Antibody Fv design against an Hsp20/alpha crystallin family protein

Target, an Hsp20/alpha crystallin family protein from Gammaproteobacteria (possibly one domain of it): MATRKIDKNDWQHYFDHLSSVMPTFLTEIEVAGLDIGDQVEGEWVPLTGISYDPNDDVLTVEIDNGKVLHNIRNPQEVVVDEDDAGLHSIEVKCGYGHLHILKLKTPLDLPPAK

Starting Fv, with VH and VL each numbered sequentially: VH: EVQLQQSGPELVKPGASVKISCKASGYTFTDEIMNWVKQSHGKSLEWIGDILISIELTSYNQKFKARATLTVDKSSSTAYMELRSLTSEDSAVYYCVKDDREDGTTQGIDVWGTGTTVTVSS VL: DIVMTQSPASLAVSLGQRATISCRASKSVSPLYEKYRHWYQQKPGQPPKLLIYLVSNLHSGVPVRFSGSGSGTDFTLNIHPVEEEDVATYYCQHEFRAIATFGSGTKLEIK

The two are predicted to dock like this:
């Protein structure tokens, strides 16, 4: 397992790629952070997309095909934890100093960065 | 100023593989995304995939995912596309195409390579 | 997964008149992704060239007689007034979650 910081210039394409390979009903997240509000900690929810809009400087986490959208405003840092099995977690530090951790129940199959 | 110079034409048999090179100049290669596009005899355009060069992250059109491999050599500013298990339907012109990005925002595909004609014949 | 339906397949327009080319996506996408819509021009014997990016922005050097618009599943390219140099094939493109899809093309001719 290795953690890797994703450069802000790459966030839009990285998250678009990640979203394109998500298995819709098998991908679940565990979210920790104040900005995701009433999501139950320790419960798995179906992650259906993540997008970053550079113009608005907002990272959006899409749950259950858009039934719930969580906005992380002014994200400061994106760190991923991955290995040969794939992506295990995504950590986002927002502009308010909150840490949002998205844990994937089943690693998402992405080629490791070289 | 910005140029994408591709390798020359290929004549191959069905079932073979080809690997096309695309040498970039006039910009910072590692800051951008390289796309690959197929065009069948002046007809439709098909996007094959792209590579985010800084982290070598590849995305593929599902139609090509099993047979295509995109790579880069950062030291020589060269992108490669390999296409395997060729059939006559793969006879086409293949382009490498640089995206146009500003502040991380993709603004379409800006600079097209010189094109590589692949002919698959028995 | 998204199919781009481009119409018409060919178009003949008199000099000085308006040409309108349409694209329709097979599925709606969230507003976050609607803006990734581009238009390309290809003249015989040349690679395509970017005309319009992000729905309505003119690429460098493109005359103001080209314009783009659209929302939802539909977007259009307009050429007004049509000039002789506009004889070409035009392609739309949509990017959705790292996947790019081109329309089938519209051949513009002067009648």
């Amino acid at each position: 397992m290795a953690t890797r910081k994703i450069d802000k210039n790459d966030w839009q394409h990285y998250f678009d790629h990640l979203s394109s390979v998500m298995p819709t009903f098998l991908t679940e997240i565990e979210v920790a952070g104040l900005d995701i509000g009433d999501q139950v900690e320790g419960e798995w929810v179906p992650l259906t997309g993540i997008s970053y809009d550079p113009n608005d400087d907002v990272l959006t986490v899409e749950i259950d095909n858009g039934k719930v959208l969580h906005n992380i405003r002014n994200p400061q840092e994106v760190v991923v934890d991955e290995d040969d099995a794939g992506l295990h977690s995504i950590e986002v530090k927002c502009g308010y100093g909150h840490l949002h951790i998205l844990k994937l129940k089943t690693p998402l199959d992405l080629p490791p960065a070289k | 100023e910005v140029q994408l110079q591709q390798s020359g034409p290929e004549l191959v048999k069905p079932g073979a593989s080809v690997k096309i090179s695309c040498k970039a100049s006039g910009y910072t290669f590692t800051d951008e995304i390289m796309n690959w596009v197929k065009q069948s005899h002046g007809k439709s355009l098909e996007w094959i995939g792209d590579i985010l060069i800084s982290i070598e992250l590849t995305s593929y059109n599902q139609k090509f995912k099993a047979r295509a491999t995109l790579t880069v050599d950062k030291s020589s500013s060269t992108a490669y596309m390999e296409l395997r298990s060729l059939t006559s339907e793969d006879s086409a012109v293949y382009y490498c195409v640089k995206d146009d990005r500003e502040d991380g925002t993709t603004q379409g595909i800006d600079v097209w390579g010189t094109g590589t004609t692949v002919t698959v014949s028995s | 997964d998204i199919v781009m339906t481009q119409s018409p397949a060919s178009l003949a327009v008199s000099l000085g008149q308006r040409a309108t080319i349409s694209c329709r996506a097979s599925k709606s996408v969230s507003p976050l992704y609607e803006k990734y819509r581009h238009w390309y021009q290809q003249k015989p014997g040349q690679p395509p060239k970017l005309l319009i990016y992000l729905v309505s922005n003119l690429h460098s050097g493109v005359p103001v007689r080209f314009s783009g618009s659209g929302s939802g599943t539909d977007f259009t390219l307009n050429i007004h007034p049509v000039e002789e140099e506009d004889v070409a094939t035009y392609y739309c493109q949509h990017e959705f979650r790292a996947i790019a899809t081109f329309g089938s093309g519209t051949k513009l001719e002067i009648k």

All structures and binding effects described here are computed predictions, not measurements.

Mutant 1. Characterise the predicted effect of VH Ile33Leu/Leu52Tyr on binding to the target. Result: Unfavourable; predicted binding suffers greatly. In the starting design, VH Ile33 (CDR-H1) and Leu52 (CDR-H2) both rest against His13 on a target helix, and Leu52 also meets target Asp10. The mutant cannot be placed reliably on the target, so its contacts are unknown. Altered branching or a bulky ring may spoil the fit around the histidine, but neither replacement can be blamed alone. The starting design is kept.

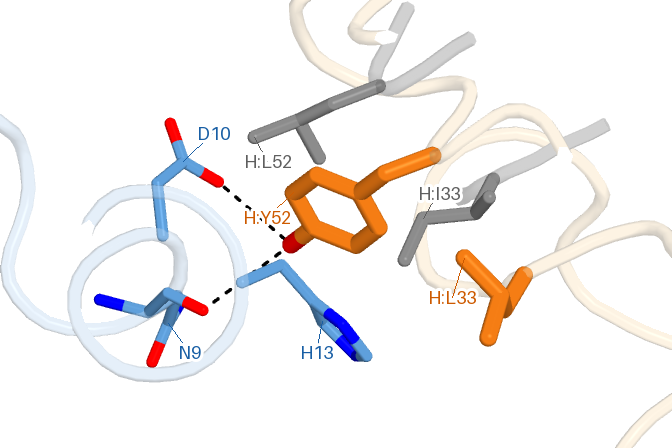
VH Ile33Leu/Leu52Tyr near target Asn9, Asp10 and His13, with old side chains in gray, new ones in orange and target residues in blue. In every panel, a dashed line is a polar contact in that particular model; the text counts only contacts that most of the models share.

Mutant 2. Is VL Lys35Thr/Ala98Lys predicted to be a stronger binder? Result: No, it is predicted to be much weaker. VL Lys35 (CDR-L1) forms a salt bridge with target Asp53, which a short, neutral threonine cannot reproduce. VL Ala98 (CDR-L3) lies against target Asp16 and His17, where a lysine might lack room despite the nearby acid. Both explanations are tentative, since no dependable binding arrangement emerges. Neither replacement is kept.

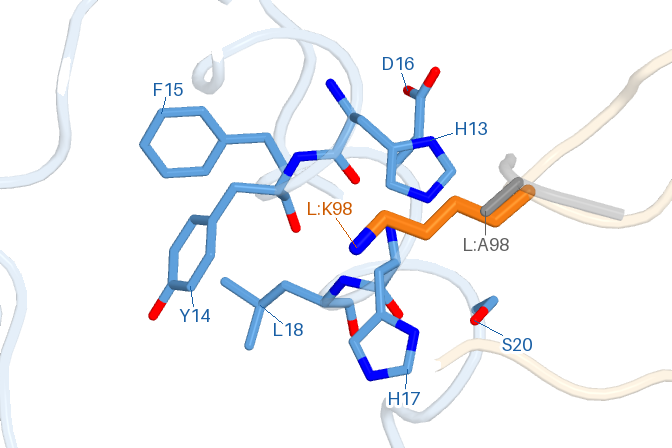
VL Ala98Lys, with the mutant laid onto the earlier design's pose, beside the target stretch from His13 to Leu18 and Ser20.

Mutant 3. State how VL Leu32Tyr alters the modelled interaction with the target. Result: The predicted interaction is enhanced. The leucine, in CDR-L1, only grazes target Ser51. The tyrosine lies along the target strand at Ser51, Tyr52 and Asp53, and hydrogen-bonds to target Gln12 and the backbone of Tyr52. A broad ring with a polar tip seems well suited to this spot between strand and helix. The mutant becomes the best design so far.

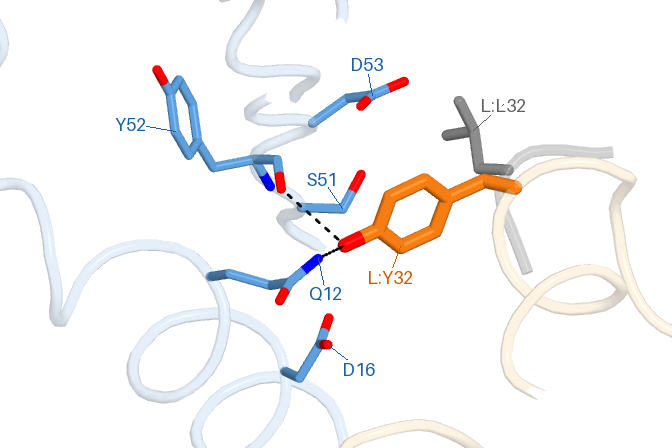
VL Leu32Tyr with target Gln12, Asp16, Ser51, Tyr52 and Asp53.

Mutant 4. Would VH Thr106Lys be preferred over the best design so far for engaging the target? Result: Yes, it is predicted to bind better. The threonine, in CDR-H3, hydrogen-bonds to target Gln12, including through its own backbone. Lysine keeps the backbone bond, lies against target Gln12 and His13, hydrogen-bonds to His13 and forms a salt bridge with target Asp16. Its length and positive charge probably let it use more of this helix face. Lys106 is carried forward with VL Tyr32.

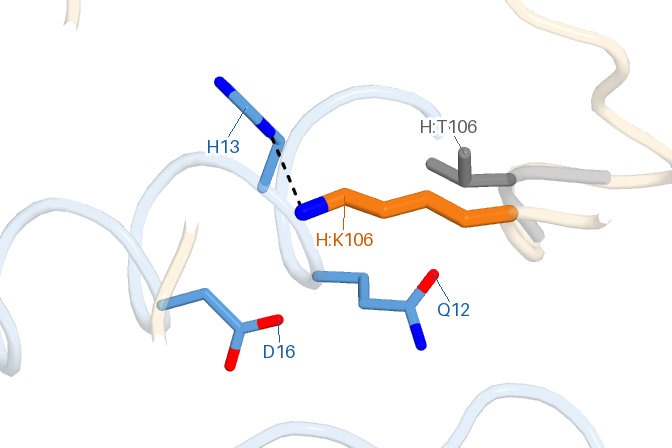
VH Thr106Lys with target Gln12, His13 and Asp16.

Mutant 5. Does VH Ile55Leu/Thr105Tyr strengthen the binder's modelled hold on the target? Result: Yes, it strengthens predicted binding. VH Ile55 (CDR-H2) merely brushes target Arg4, Asp10, Tyr14, Ala113 and Lys114, whereas leucine settles against target Ile6 and Asp10. In CDR-H3, Thr105 meets the target loop at Pro54, and tyrosine extends that contact to Asn55. VH Lys106 loses its close fit against target His13 but keeps the hydrogen bond. Better surface coverage plausibly explains the gain, though each replacement's share is unknown. Both are carried forward.

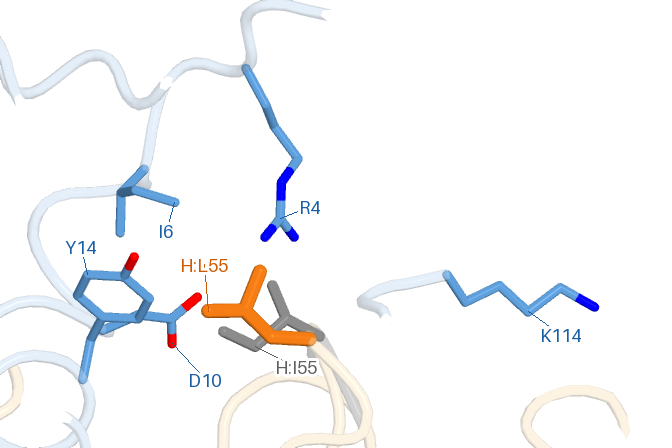
VH Ile55Leu with target Arg4, Ile6, Asp10, Tyr14 and Lys114.

Mutant 6. Evaluate how VH Lys106Leu/VL Arg97Lys affects predicted binding compared with the best design so far. Result: It probably underperforms by a wide margin. Leucine at VH 106 retains only the backbone bond to target Gln12, giving up the links to His13 and Asp16. Lysine at VL 97 (CDR-L3) still lies against target Ser19 and Ser20, but loses arginine's salt bridge with target Glu62 and hydrogen bond to the Thr48 backbone. Positive charge alone apparently cannot reproduce the reach and geometry of the guanidinium group. New hydrogen bonds from VL Tyr32 and Tyr33 to target Asp16 do not compensate, and both replacements are dropped.

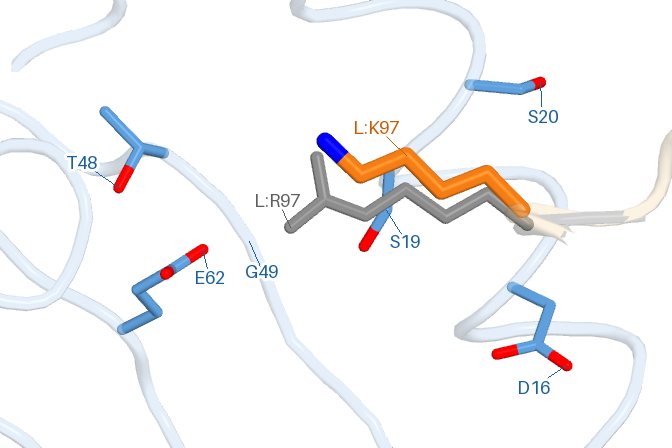
VL Arg97Lys with target Asp16, Ser19, Ser20, Thr48, Gly49 and Glu62.

Mutant 7. Characterise the predicted effect of VH Arg101Thr on binding. Result: Unfavourable; predicted binding falls sharply. The arginine, in CDR-H3, hydrogen-bonds to the backbone of target Asn9, while threonine makes no lasting contact. VH Gly104 also loses its bond to Asn9, and VH Asp50 and Lys106 lose theirs to target His13, although VL Tyr32 gains one to target Asp16. Such widespread losses from a single replacement suggest that the arginine helps position the surrounding loops on the helix. Arg101 stays.

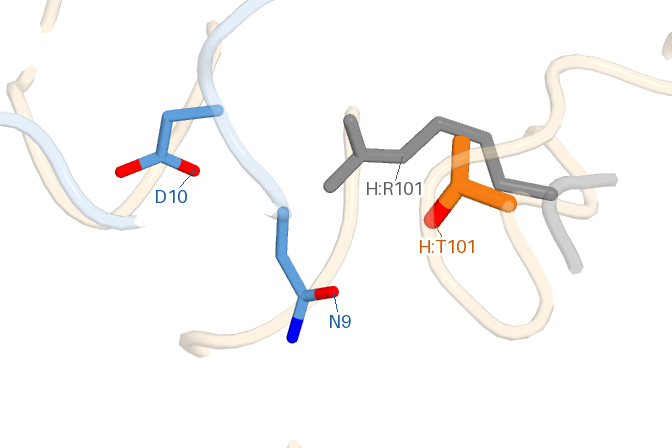
VH Arg101Thr with target Asn9 and Asp10.

Mutant 8. Is VH Glu56Arg/Thr58Val expected to be a stronger binder? Result: No, it is predicted to bind about as well. In CDR-H2, Glu56 rests against target Lys114, while arginine only skims Ala113. Position 58 bonds to target His17 through its backbone, which valine does too. The pair is probably tolerated because one contact is peripheral and the other does not need the side chain. Neither replacement is adopted.

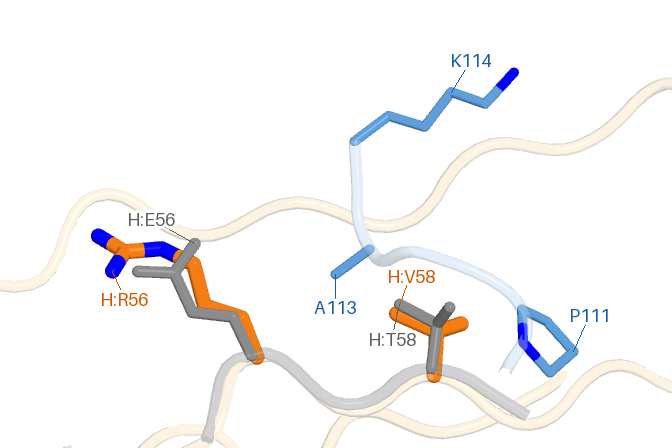
VH Glu56Arg/Thr58Val with target Pro111, Ala113 and Lys114.

Mutant 9. State how VH Leu52Ser/VL Tyr32Phe alters the modelled interaction. Result: The predicted interaction is greatly diminished. Serine gives up leucine's fit against target Asp10 and His13, leaving faint contact with His13 and Ala113. Phenylalanine, lacking the hydroxyl, loses the bonds to target Gln12 and Tyr52 and lies against target Thr60 instead of Ser51 to Asp53. VH Ile51 and Leu55 gain contacts, but VH Asp31, Asp50 and Thr58 lose hydrogen bonds to the helix. The hydroxyl may anchor the ring, though the loss could stem from either replacement. Both are dropped.

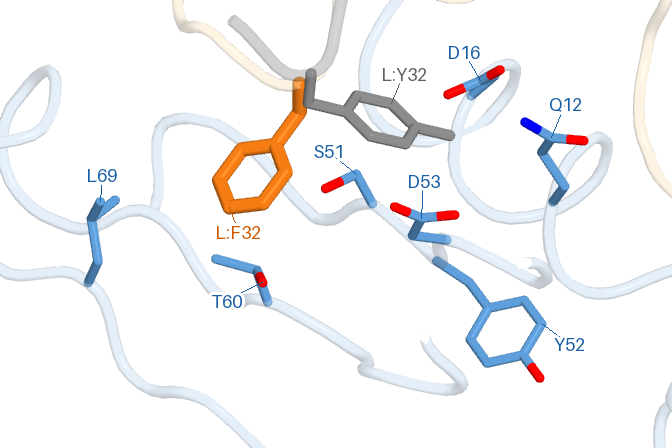
VL Tyr32Phe with target Gln12, Asp16, Ser51, Tyr52, Asp53, Thr60 and Leu69.

Mutant 10. Would VL Tyr36Phe be preferred over the best design so far for engaging the target? Result: No; neither is predicted to bind better. The tyrosine, in CDR-L1, lies against target Gln12 and hydrogen-bonds to it, whereas phenylalanine hardly reaches it. VH Thr58 also loses its bond to target His17, and VL Tyr32 fits less closely against target Tyr52. VH Tyr105 now meets Gln12, which VL Tyr32 and VH Lys106 still hold, perhaps making this hydroxyl dispensable. Tyr36 is retained.

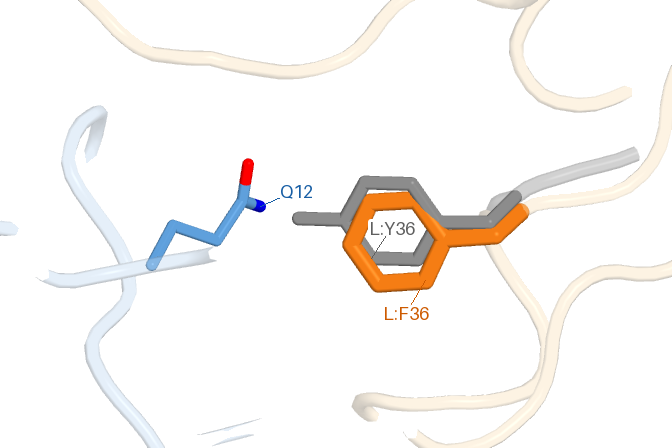
VL Tyr36Phe with target Gln12.

Mutant 11. Does VH Gly104Ile/VL Tyr32Lys strengthen the binder's modelled hold on the target? Result: No, predicted binding gets far weaker. Isoleucine in CDR-H3 touches target Asn9 and Pro54 but loses glycine's backbone bond to Asn9. Lysine at VL 32 trades all the tyrosine's contacts for a hydrogen bond to target Thr60. VH Asp31 loses its bond to Asn9 and VH Lys106 lets go of target Gln12, although VH Arg101 gains a salt bridge with target Asp10. A branched side chain may distort the loop, and losing the ring may also matter. Neither replacement is kept.

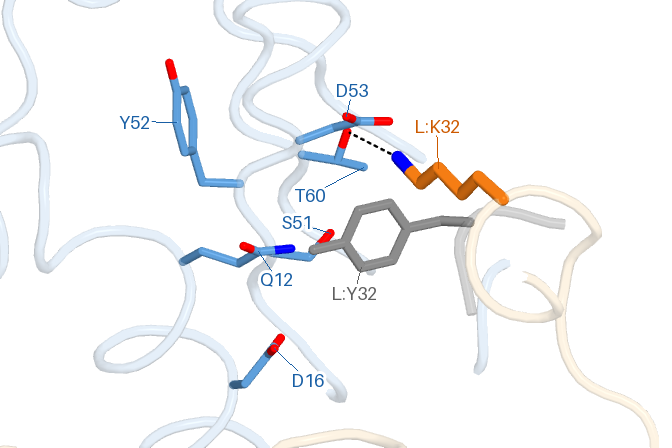
VL Tyr32Lys with target Gln12, Asp16, Ser51, Tyr52, Asp53 and Thr60.

Mutant 12. Evaluate how VH Arg101His/Lys106Thr affects predicted binding compared with the best design so far. Result: It probably underperforms, and substantially. Histidine keeps the bond to the target Asn9 backbone and rests against that residue, so its contacts reveal no obvious defect. Threonine at 106 bonds to target Gln12 but no longer reaches His13 or Asp16. Contacts of VL Tyr32 with target Tyr52 and VL Ala98 with target His17 also loosen. Undoing the gain from mutant 4 likely contributes, while the histidine's share is unresolved. Both are dropped.

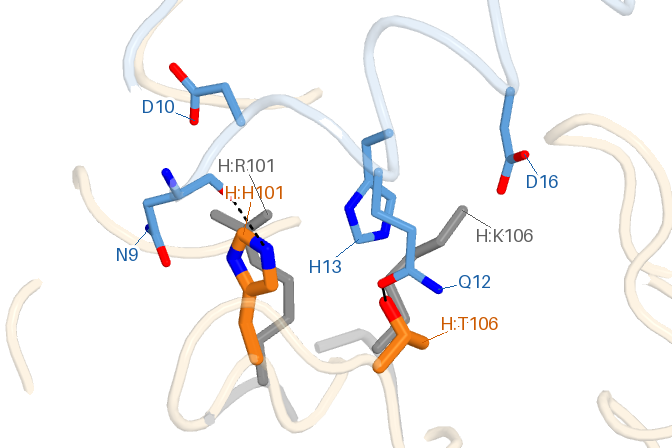
VH Arg101His/Lys106Thr with target Asn9, Asp10, Gln12, His13 and Asp16.

Mutant 13. Characterise the predicted effect of VH Asp103Thr on binding. Result: Neutral; predicted binding is essentially unaltered. The aspartate, in CDR-H3, only grazes target Asn9, and threonine is similarly marginal against Asn9 and Pro54. Removing the charge probably matters little because neither side chain engages the target closely. Asp103 stays.

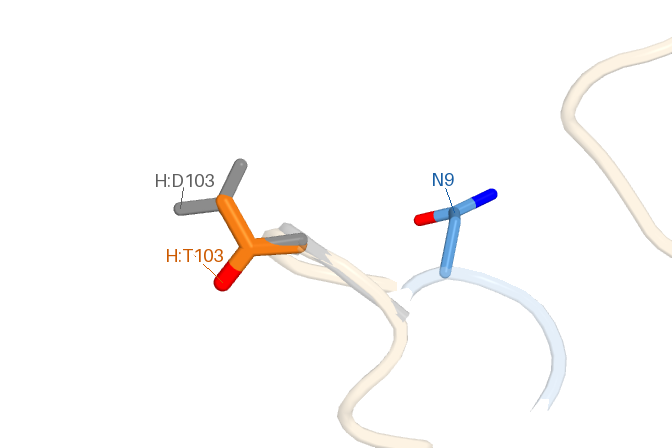
VH Asp103Thr with target Asn9.

Mutant 14. Is VH Tyr105Thr/Lys106Glu predicted to be a stronger binder? Result: No, it is predicted to be weaker. Threonine keeps contact with target Pro54 but loses Asn55. Glutamate still bonds to target Gln12 and His13 and lies against His13, but loses the salt bridge and brings like charge near target Asp16. VH Arg101 gains a salt bridge with target Asp10, which may soften the loss. Reduced loop coverage and charge reversal could both contribute, and neither replacement is kept.

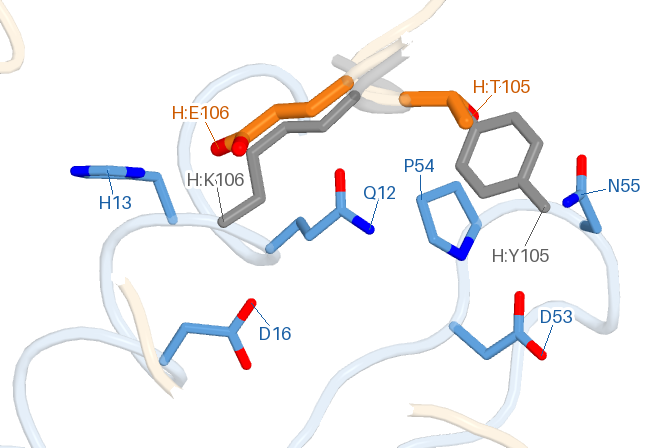
VH Tyr105Thr/Lys106Glu with target Gln12, His13, Asp16, Asp53, Pro54 and Asn55.

The best design overall is mutant 5, carrying VH Ile55Leu/Thr105Tyr/Thr106Lys and VL Leu32Tyr. It is predicted to bind far better than the starting design, with a confidently modelled interface.

Final sequence: VH: EVQLQQSGPELVKPGASVKISCKASGYTFTDEIMNWVKQSHGKSLEWIGDILISLELTSYNQKFKARATLTVDKSSSTAYMELRSLTSEDSAVYYCVKDDREDGYKQGIDVWGTGTTVTVSS VL: DIVMTQSPASLAVSLGQRATISCRASKSVSPYYEKYRHWYQQKPGQPPKLLIYLVSNLHSGVPVRFSGSGSGTDFTLNIHPVEEEDVATYYCQHEFRAIATFGSGTKLEIK

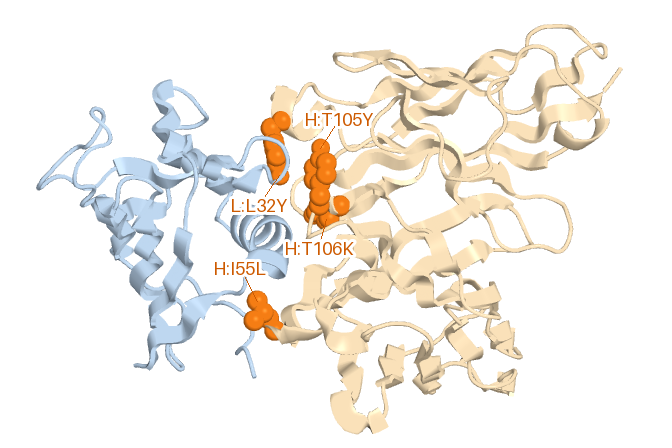
The whole final complex, with the target in pale blue, the binder in pale orange and side chains that differ from the start as orange spheres.

The predictions favour a binder that grips the target's helical face from Asn9 to Ser20 together with the neighbouring strand. The clearest preferences, each tested alone, are a long, positive lysine at VH 106 for target His13 and Asp16, arginine at VH 101 beside target Asn9, and tyrosine at VL 32 spanning target Gln12 and Ser51 to Asp53. Leucine at VH 55 and tyrosine at VH 105 are favoured as a pair, covering target Ile6 and the Pro54 loop.

Evidence from paired replacements also supports keeping aliphatic VH Ile33 and Leu52 against target His13, small VH Gly104 and VL Ala98 next to the helix, VL Lys35 for target Asp53 and VL Arg97 for target Glu62. The replacements tried at VH 56, 58 and 103 and VL 36 are tolerated without predicted gain. The predictions argue against shortening VH Arg101 to threonine, removing or reversing the charge facing target Asp16, adding bulk where small residues meet the helix, and assuming that a similar side chain will preserve a specific polar contact.